Nanobody variants against a bacterial endonuclease

The target is a bacterial endonuclease, or possibly one domain of it. The binding site centres on a largely hydrophobic stretch of beta strand, with neighbouring helices and loops around it.

Target sequence: MHTVYVLRSLKVKKSYVGMSIDLERRLKEHNSGKNLYTSRYLPWEIIYVEQYESKEEAVKREKFLKTSSGRRFLKKVFSKMSS

Starting nanobody sequence: QVQLVESGGGLVQAGGSLRLSCAASGLTRRLLAMAWFRRAPGKEREFVAAIALFNDRPYYADSVKGRFTISRDHAKNTVSLQMNSLRPEDTAVYYCAAALVWNLWLLPEPEGYNYWGQGTRVTVSA

This is the structural model for those sequences.
Amino acid sequence: MHTVYVLRSLKVKKSYVGMSIDLERRLKEHNSGKNLYTSRYLPWEIIYVEQYESKEEAVKREKFLKTSSGRRFLKKVFSKMSS
Amino acid sequence: QVQLVESGGGLVQAGGSLRLSCAASGLTRRLLAMAWFRRAPGKEREFVAAIALFNDRPYYADSVKGRFTISRDHAKNTVSLQMNSLRPEDTAVYYCAAALVWNLWLLPEPEGYNYWGQGTRVTVSA
């Protein structure tokens, strides 16, 4: 099972899109400063997760969510909660 | 065919405790969240508690914080709700819900969940 996940920085208004087969371990790695980009904006919280059986589908989704269109999708999805 | 089956409901006096359980079966995909909602007579469903299944982090409605504890049994794919210091206003049908997608902003909203149990009745008498 492959996860595509979105993190939100608790420090600044930034998000990060990633993919993993072990989401809990990957979050620990981000919060321990192992990734160059995410280490700048610690700490992080998981705000959105999708699952895919196929690595190919997960890779395609991760790429999409990293585009400006994908980020607009996430912003729209999240804004539905607040009307 | 995913099925959620609640258990543990019943009649209890105010100040008492109950433990609800929700068992999930028929899974073809991994669940990312499980939650409890409740519906009191004449009211809409109200969020009670949720748990993220990837890190066991719990979330609670303000009305139950400090009194209710949501927890998970990793071996059995079950979620429990320990309800302490029960009050008459906790009287409701309690529903288990589960989600295939984690969305932090939809956590307290019924629309964030894919599967629902049939409910278990909790009655708290004065």

All structures and binding effects described here are predicted by computation, and none is measured. Residues are numbered sequentially along each chain, not by an antibody scheme. At the start, the binder's CDR3 loop lies along target residues I46 to V49, CDR2 reaches target L23, and CDR1 sits by target Q51. Every mutation is in the binder, and each variant is made from and compared with the baseline, the best design so far.

1. Problem: Does R30D send predicted binding up, down, or leave it flat? Solution: Flat, so the baseline stays. This CDR1 residue hydrogen-bonds to target Q51 through its backbone, and aspartate does the same. That may be why reversing the charge matters so little here.

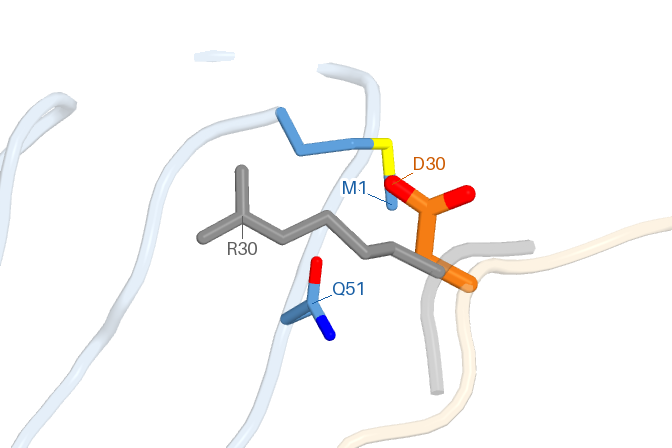
R30D near target M1 and Q51, with the old side chain gray, the new one orange and target residues blue. These views use one predicted model apiece and draw its polar contacts as dashes; the text goes by what most predictions agree on, which may be fewer bonds.

2. Problem: Would L104G make a stronger or weaker binder? Solution: Neither; predicted binding is comparable, and leucine stays. In CDR3, glycine gives up packing against target I47 but keeps the backbone hydrogen bond to it. Elsewhere, CDR1 loses its hydrogen bonds to target Q51, while new contacts, including a hydrogen bond from binder N55 to target E24, may compensate.

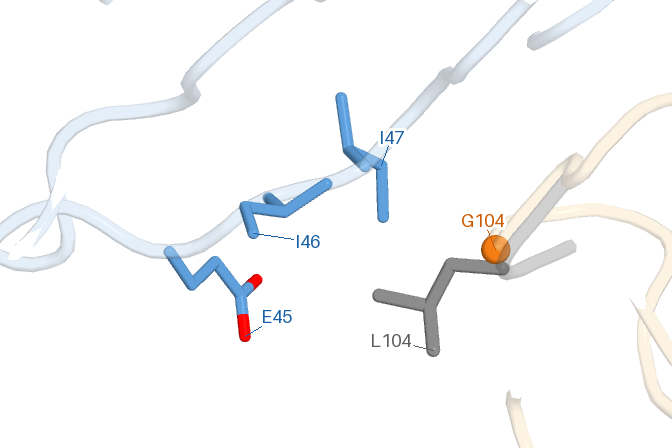
L104G beside target E45, I46 and I47.

3. Problem: Does L106W reduce affinity for the target? Solution: No, predicted affinity is about the same, and the baseline stands. The CDR3 leucine rests against target M81, whereas tryptophan lies against target K80 and hydrogen-bonds to the backbone of V77. This looks like an even trade.

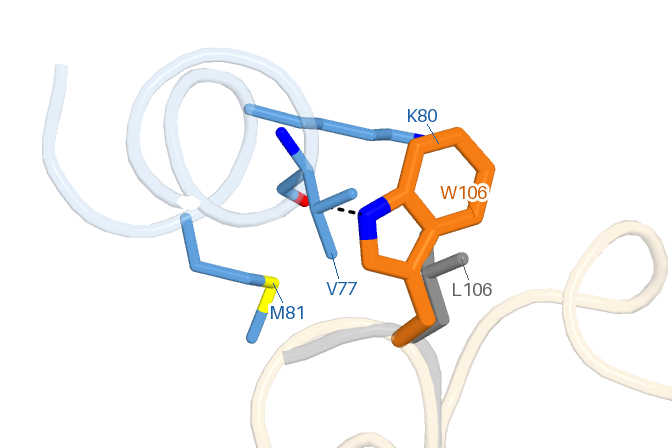
L106W with target V77, K80 and M81.

4. Problem: Could W102F boost binding? Solution: Yes, it is predicted to, and this variant becomes the baseline. In CDR3, phenylalanine keeps the packing on target I47, Y48 and V49 and the backbone hydrogen bond with V49. It loses tryptophan's hydrogen bond to the backbone of target I46 and packs against that residue instead. A smaller, wholly nonpolar ring seems to suit this hydrophobic strand.

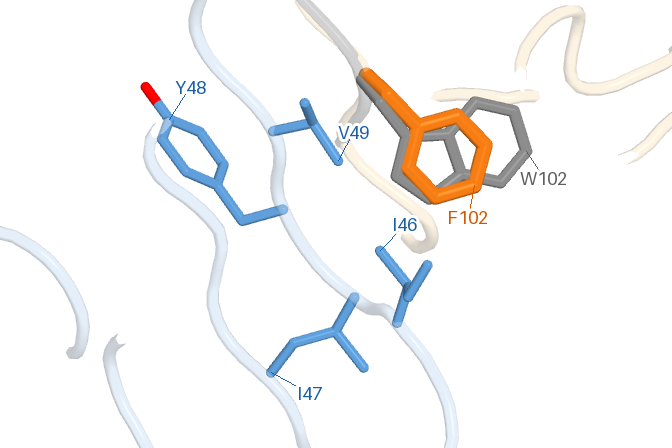
W102F against target I46, I47, Y48 and V49.

5. Problem: How does the F102L variant bind compared with the baseline? Solution: It is predicted to bind more weakly, so F102 stays. Leucine retains the backbone bond and packing with target V49 but no longer covers I46, I47 or Y48. Binder F54 also shifts from target V49 to E24. Hydrophobicity alone appears insufficient without the ring's reach.

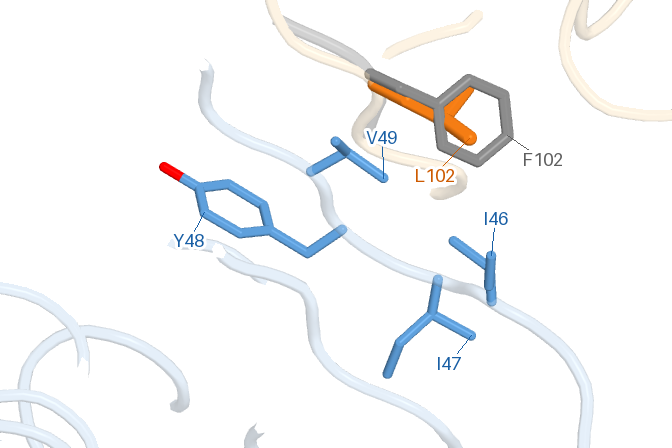
F102L alongside target I46 to V49.

6. Problem: Up, down, or flat: how does W105Y affect predicted binding? Solution: Up, and the mutation joins W102F in the baseline. Tyrosine preserves this CDR3 position's packing against target R8, I47, F78 and M81 and adds a hydrogen bond to R8. The gain plausibly comes from pairing a ring for the nonpolar patch with a hydroxyl for its polar edge.

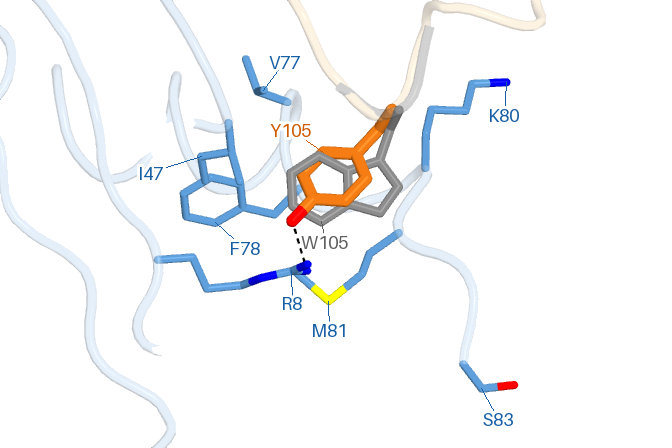
W105Y among target residues including R8, I47, F78 and M81.

7. Problem: With R30T, would you expect a stronger or weaker binder? Solution: Neither; computed binding is much as before, and R30 remains. Threonine still leans on target Q51 but lacks the backbone hydrogen bond to it, which suggests that this bond contributes little.

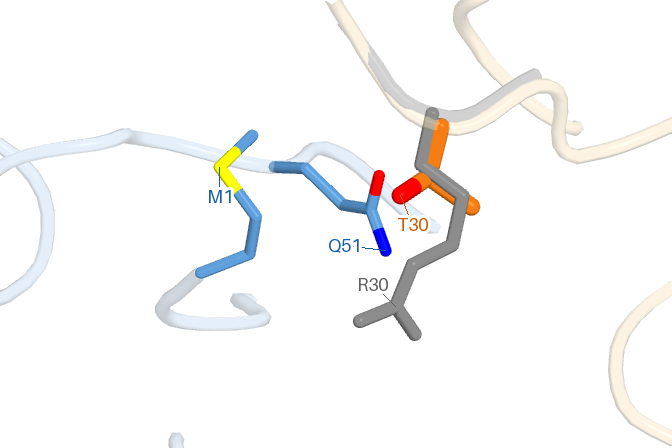
R30T near target M1 and Q51.

8. Problem: Does V101W lower the binder's affinity? Solution: Yes, predicted affinity falls, and valine is kept. This CDR3 valine nestles against target Y48 and E50, while tryptophan loses both and only grazes V49. The large ring probably cannot fit where valine sits.

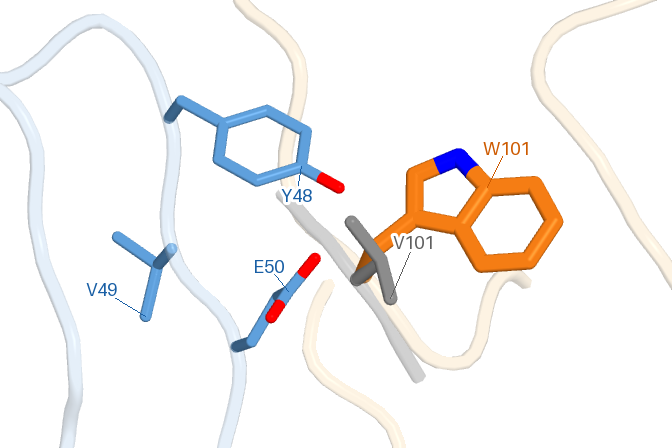
V101W beside target Y48, V49 and E50.

9. Problem: Could R29K strengthen binding? Solution: Yes, modelled binding improves, and K29 enters the baseline. In this background, both arginine and lysine merely brush target Q51, so their own contacts do not explain the result. The neighbouring binder residue R30, however, gains packing and a salt bridge with target E53, so the benefit may be an indirect one within CDR1.

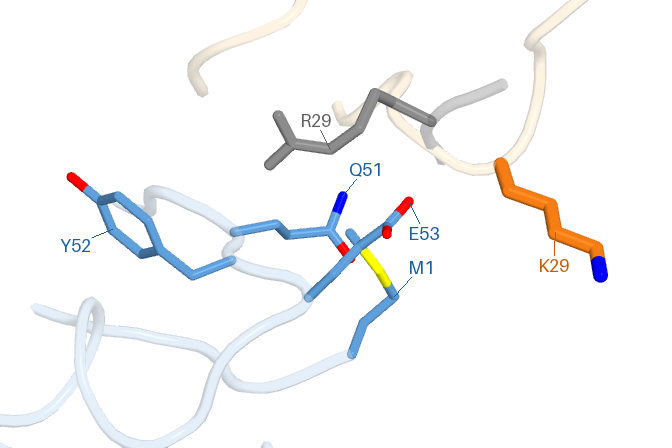
R29K with target M1, Q51, Y52 and E53.

10. Problem: How does the V101M variant compare with the baseline? Solution: It is expected to bind less tightly and is set aside. Methionine keeps valine's contact with target Y48 but loses E50. As with tryptophan, a longer side chain touches less of the target, suggesting that a compact shape matters here.

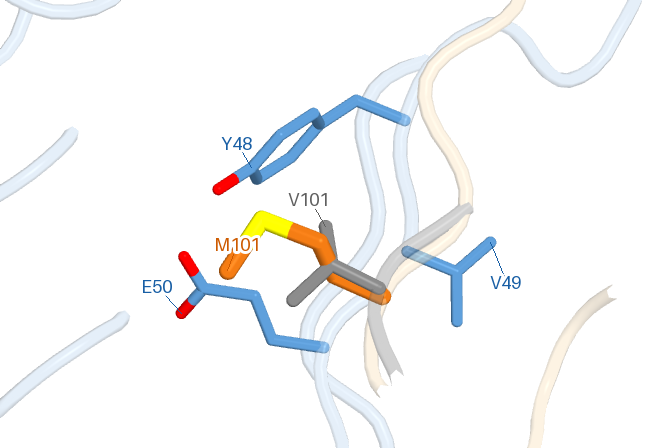
V101M next to target Y48, V49 and E50.

11. Problem: Is predicted binding up, down, or flat with F54P? Solution: Down, so F54 stays. The CDR2 phenylalanine spans target L23, I46 and V49, whereas proline reaches only L23. Binder R30 also loses target E53. New contacts, including salt bridges from binder R57 to target E45 and binder E109 to target K80, apparently cannot make up for these losses, and proline may also reshape the loop.

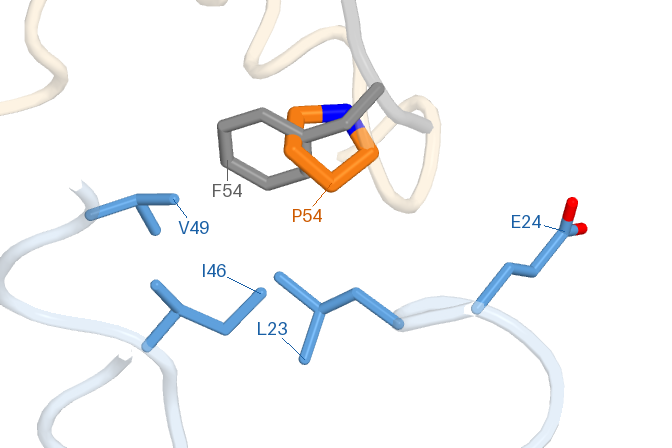
F54P with target L23, E24, I46 and V49.

12. Problem: If N103F is made, is the binder stronger or weaker? Solution: Weaker, by prediction, and N103 is retained. This CDR3 asparagine touches target Y48, and phenylalanine extends the contact to V77, F78 and M81. Yet binder Y105 loses target F78, while gaining a hydrogen bond to target E45. The new ring may compete with Y105 for the same patch.

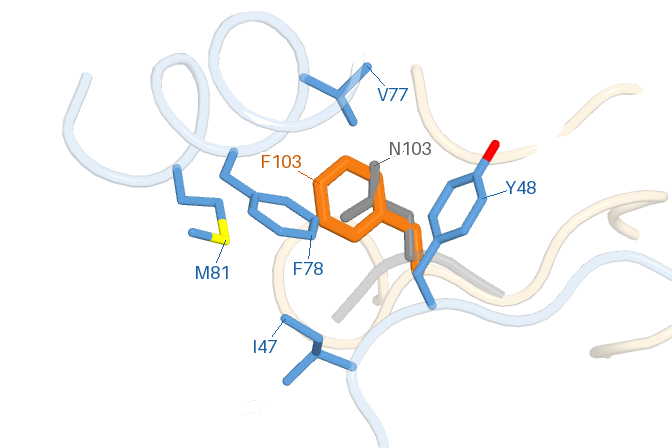
N103F among target I47, Y48, V77, F78 and M81.

13. Problem: Does L31Y cost the binder any affinity? Solution: No, computed affinity stays about level, and the baseline is unchanged. Leucine and tyrosine alike make only glancing contact with target Q51, so this CDR1 side chain probably has little part in the interface.

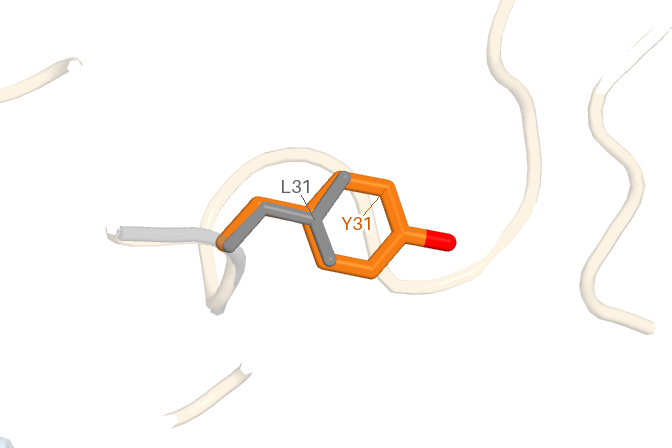
L31Y, with no target residue close enough to be drawn.

14. Problem: Could F102V tighten binding? Solution: No, predicted binding drops sharply, and phenylalanine stays. Valine keeps the backbone hydrogen bond and packing with target V49 but loses I46 and I47, and binder R30 stops packing against target E53. Together with the leucine variant, this suggests that backbone pairing needs a ring's coverage of the strand to go with it.

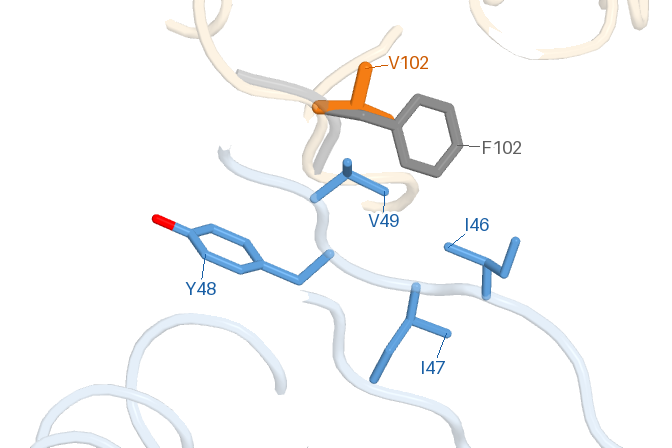
F102V against target I46 to V49.

15. Problem: How does the V101Y variant bind relative to the baseline? Solution: It is predicted to bind far more weakly and is dropped. Tyrosine keeps target E50 but loses Y48, and binder R30 again loses its packing on target E53. None of the larger replacements holds both of valine's partners, which points to limited room.

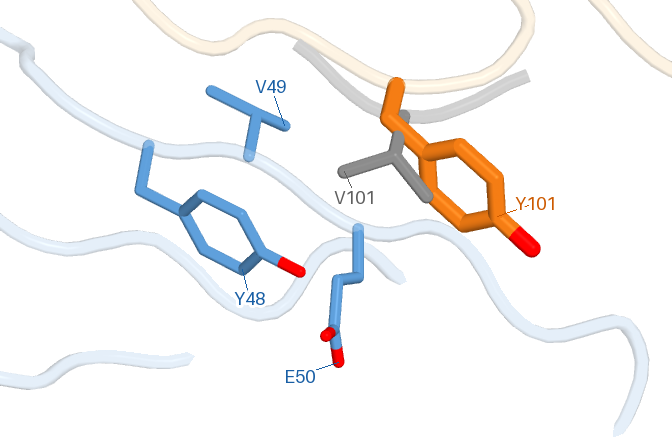
V101Y beside target Y48, V49 and E50.

16. Problem: On the present baseline, does L106W move predicted binding up, down, or leave it flat? Solution: Flat, so leucine remains. L106 now has no consistent target contact, while tryptophan again meets target K80 and hydrogen-bonds to the backbone of V77. These contacts seem to be worth little even when they replace nothing.

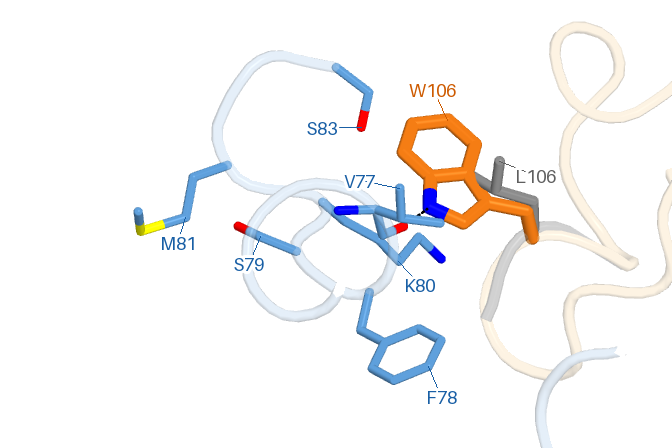
L106W near target residues including V77, K80 and M81.

17. Problem: Would you call the Y105D variant a stronger or weaker binder? Solution: Weaker in the prediction, and Y105 is kept. Aspartate loses the hydrogen bond to target R8 and the packing on R8, I47 and F78, touching only M81. Despite its charge, it forms no salt bridge with R8, and it is probably too short and polar for this patch.

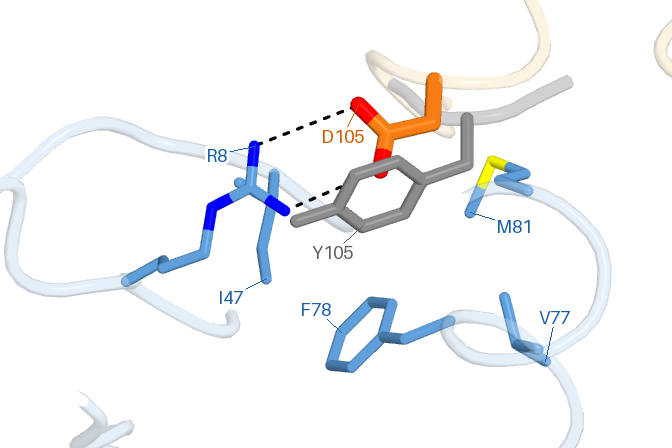
Y105D with target R8, I47, V77, F78 and M81.

The best design in the series is R29K+W102F+W105Y. It is predicted to bind far better than the start, with moderate confidence in the modelled interface.

Final nanobody sequence: QVQLVESGGGLVQAGGSLRLSCAASGLTKRLLAMAWFRRAPGKEREFVAAIALFNDRPYYADSVKGRFTISRDHAKNTVSLQMNSLRPEDTAVYYCAAALVFNLYLLPEPEGYNYWGQGTRVTVSA

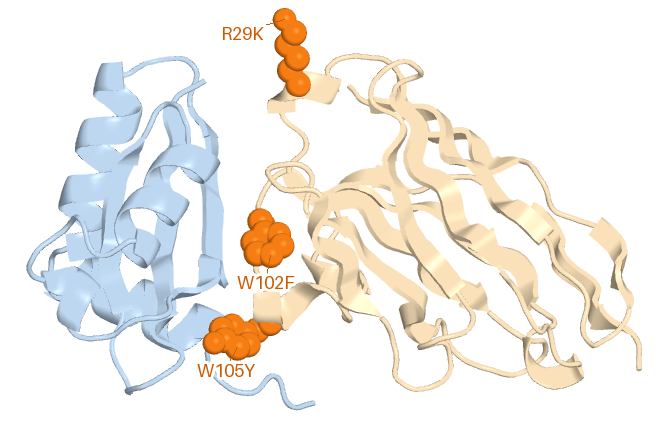
The final complex, with the target pale blue, the binder pale orange and the side chains of R29K+W102F+W105Y as orange spheres.

Against this target, the predictions favor a CDR3 that pairs with the exposed strand, through backbone hydrogen bonds from binder 102 to target V49 and from binder 104 to target I47. They prefer phenylalanine at 102 to cover the strand, compact valine at 101 against target Y48 and E50, and tyrosine at 105 to pack on target I47 and F78 while hydrogen-bonding to R8. In CDR2, the ring of F54 links the target's helix and strand. In CDR1, lysine is preferred at 29, perhaps because it lets binder R30 pair with target E53.

Binder positions 31, 104 and 106 tolerate the mutations tried, as does 30 in backgrounds without that salt bridge. The predictions argue against larger side chains at 101, smaller aliphatic ones at 102, phenylalanine at 103, aspartate at 105 and proline at 54.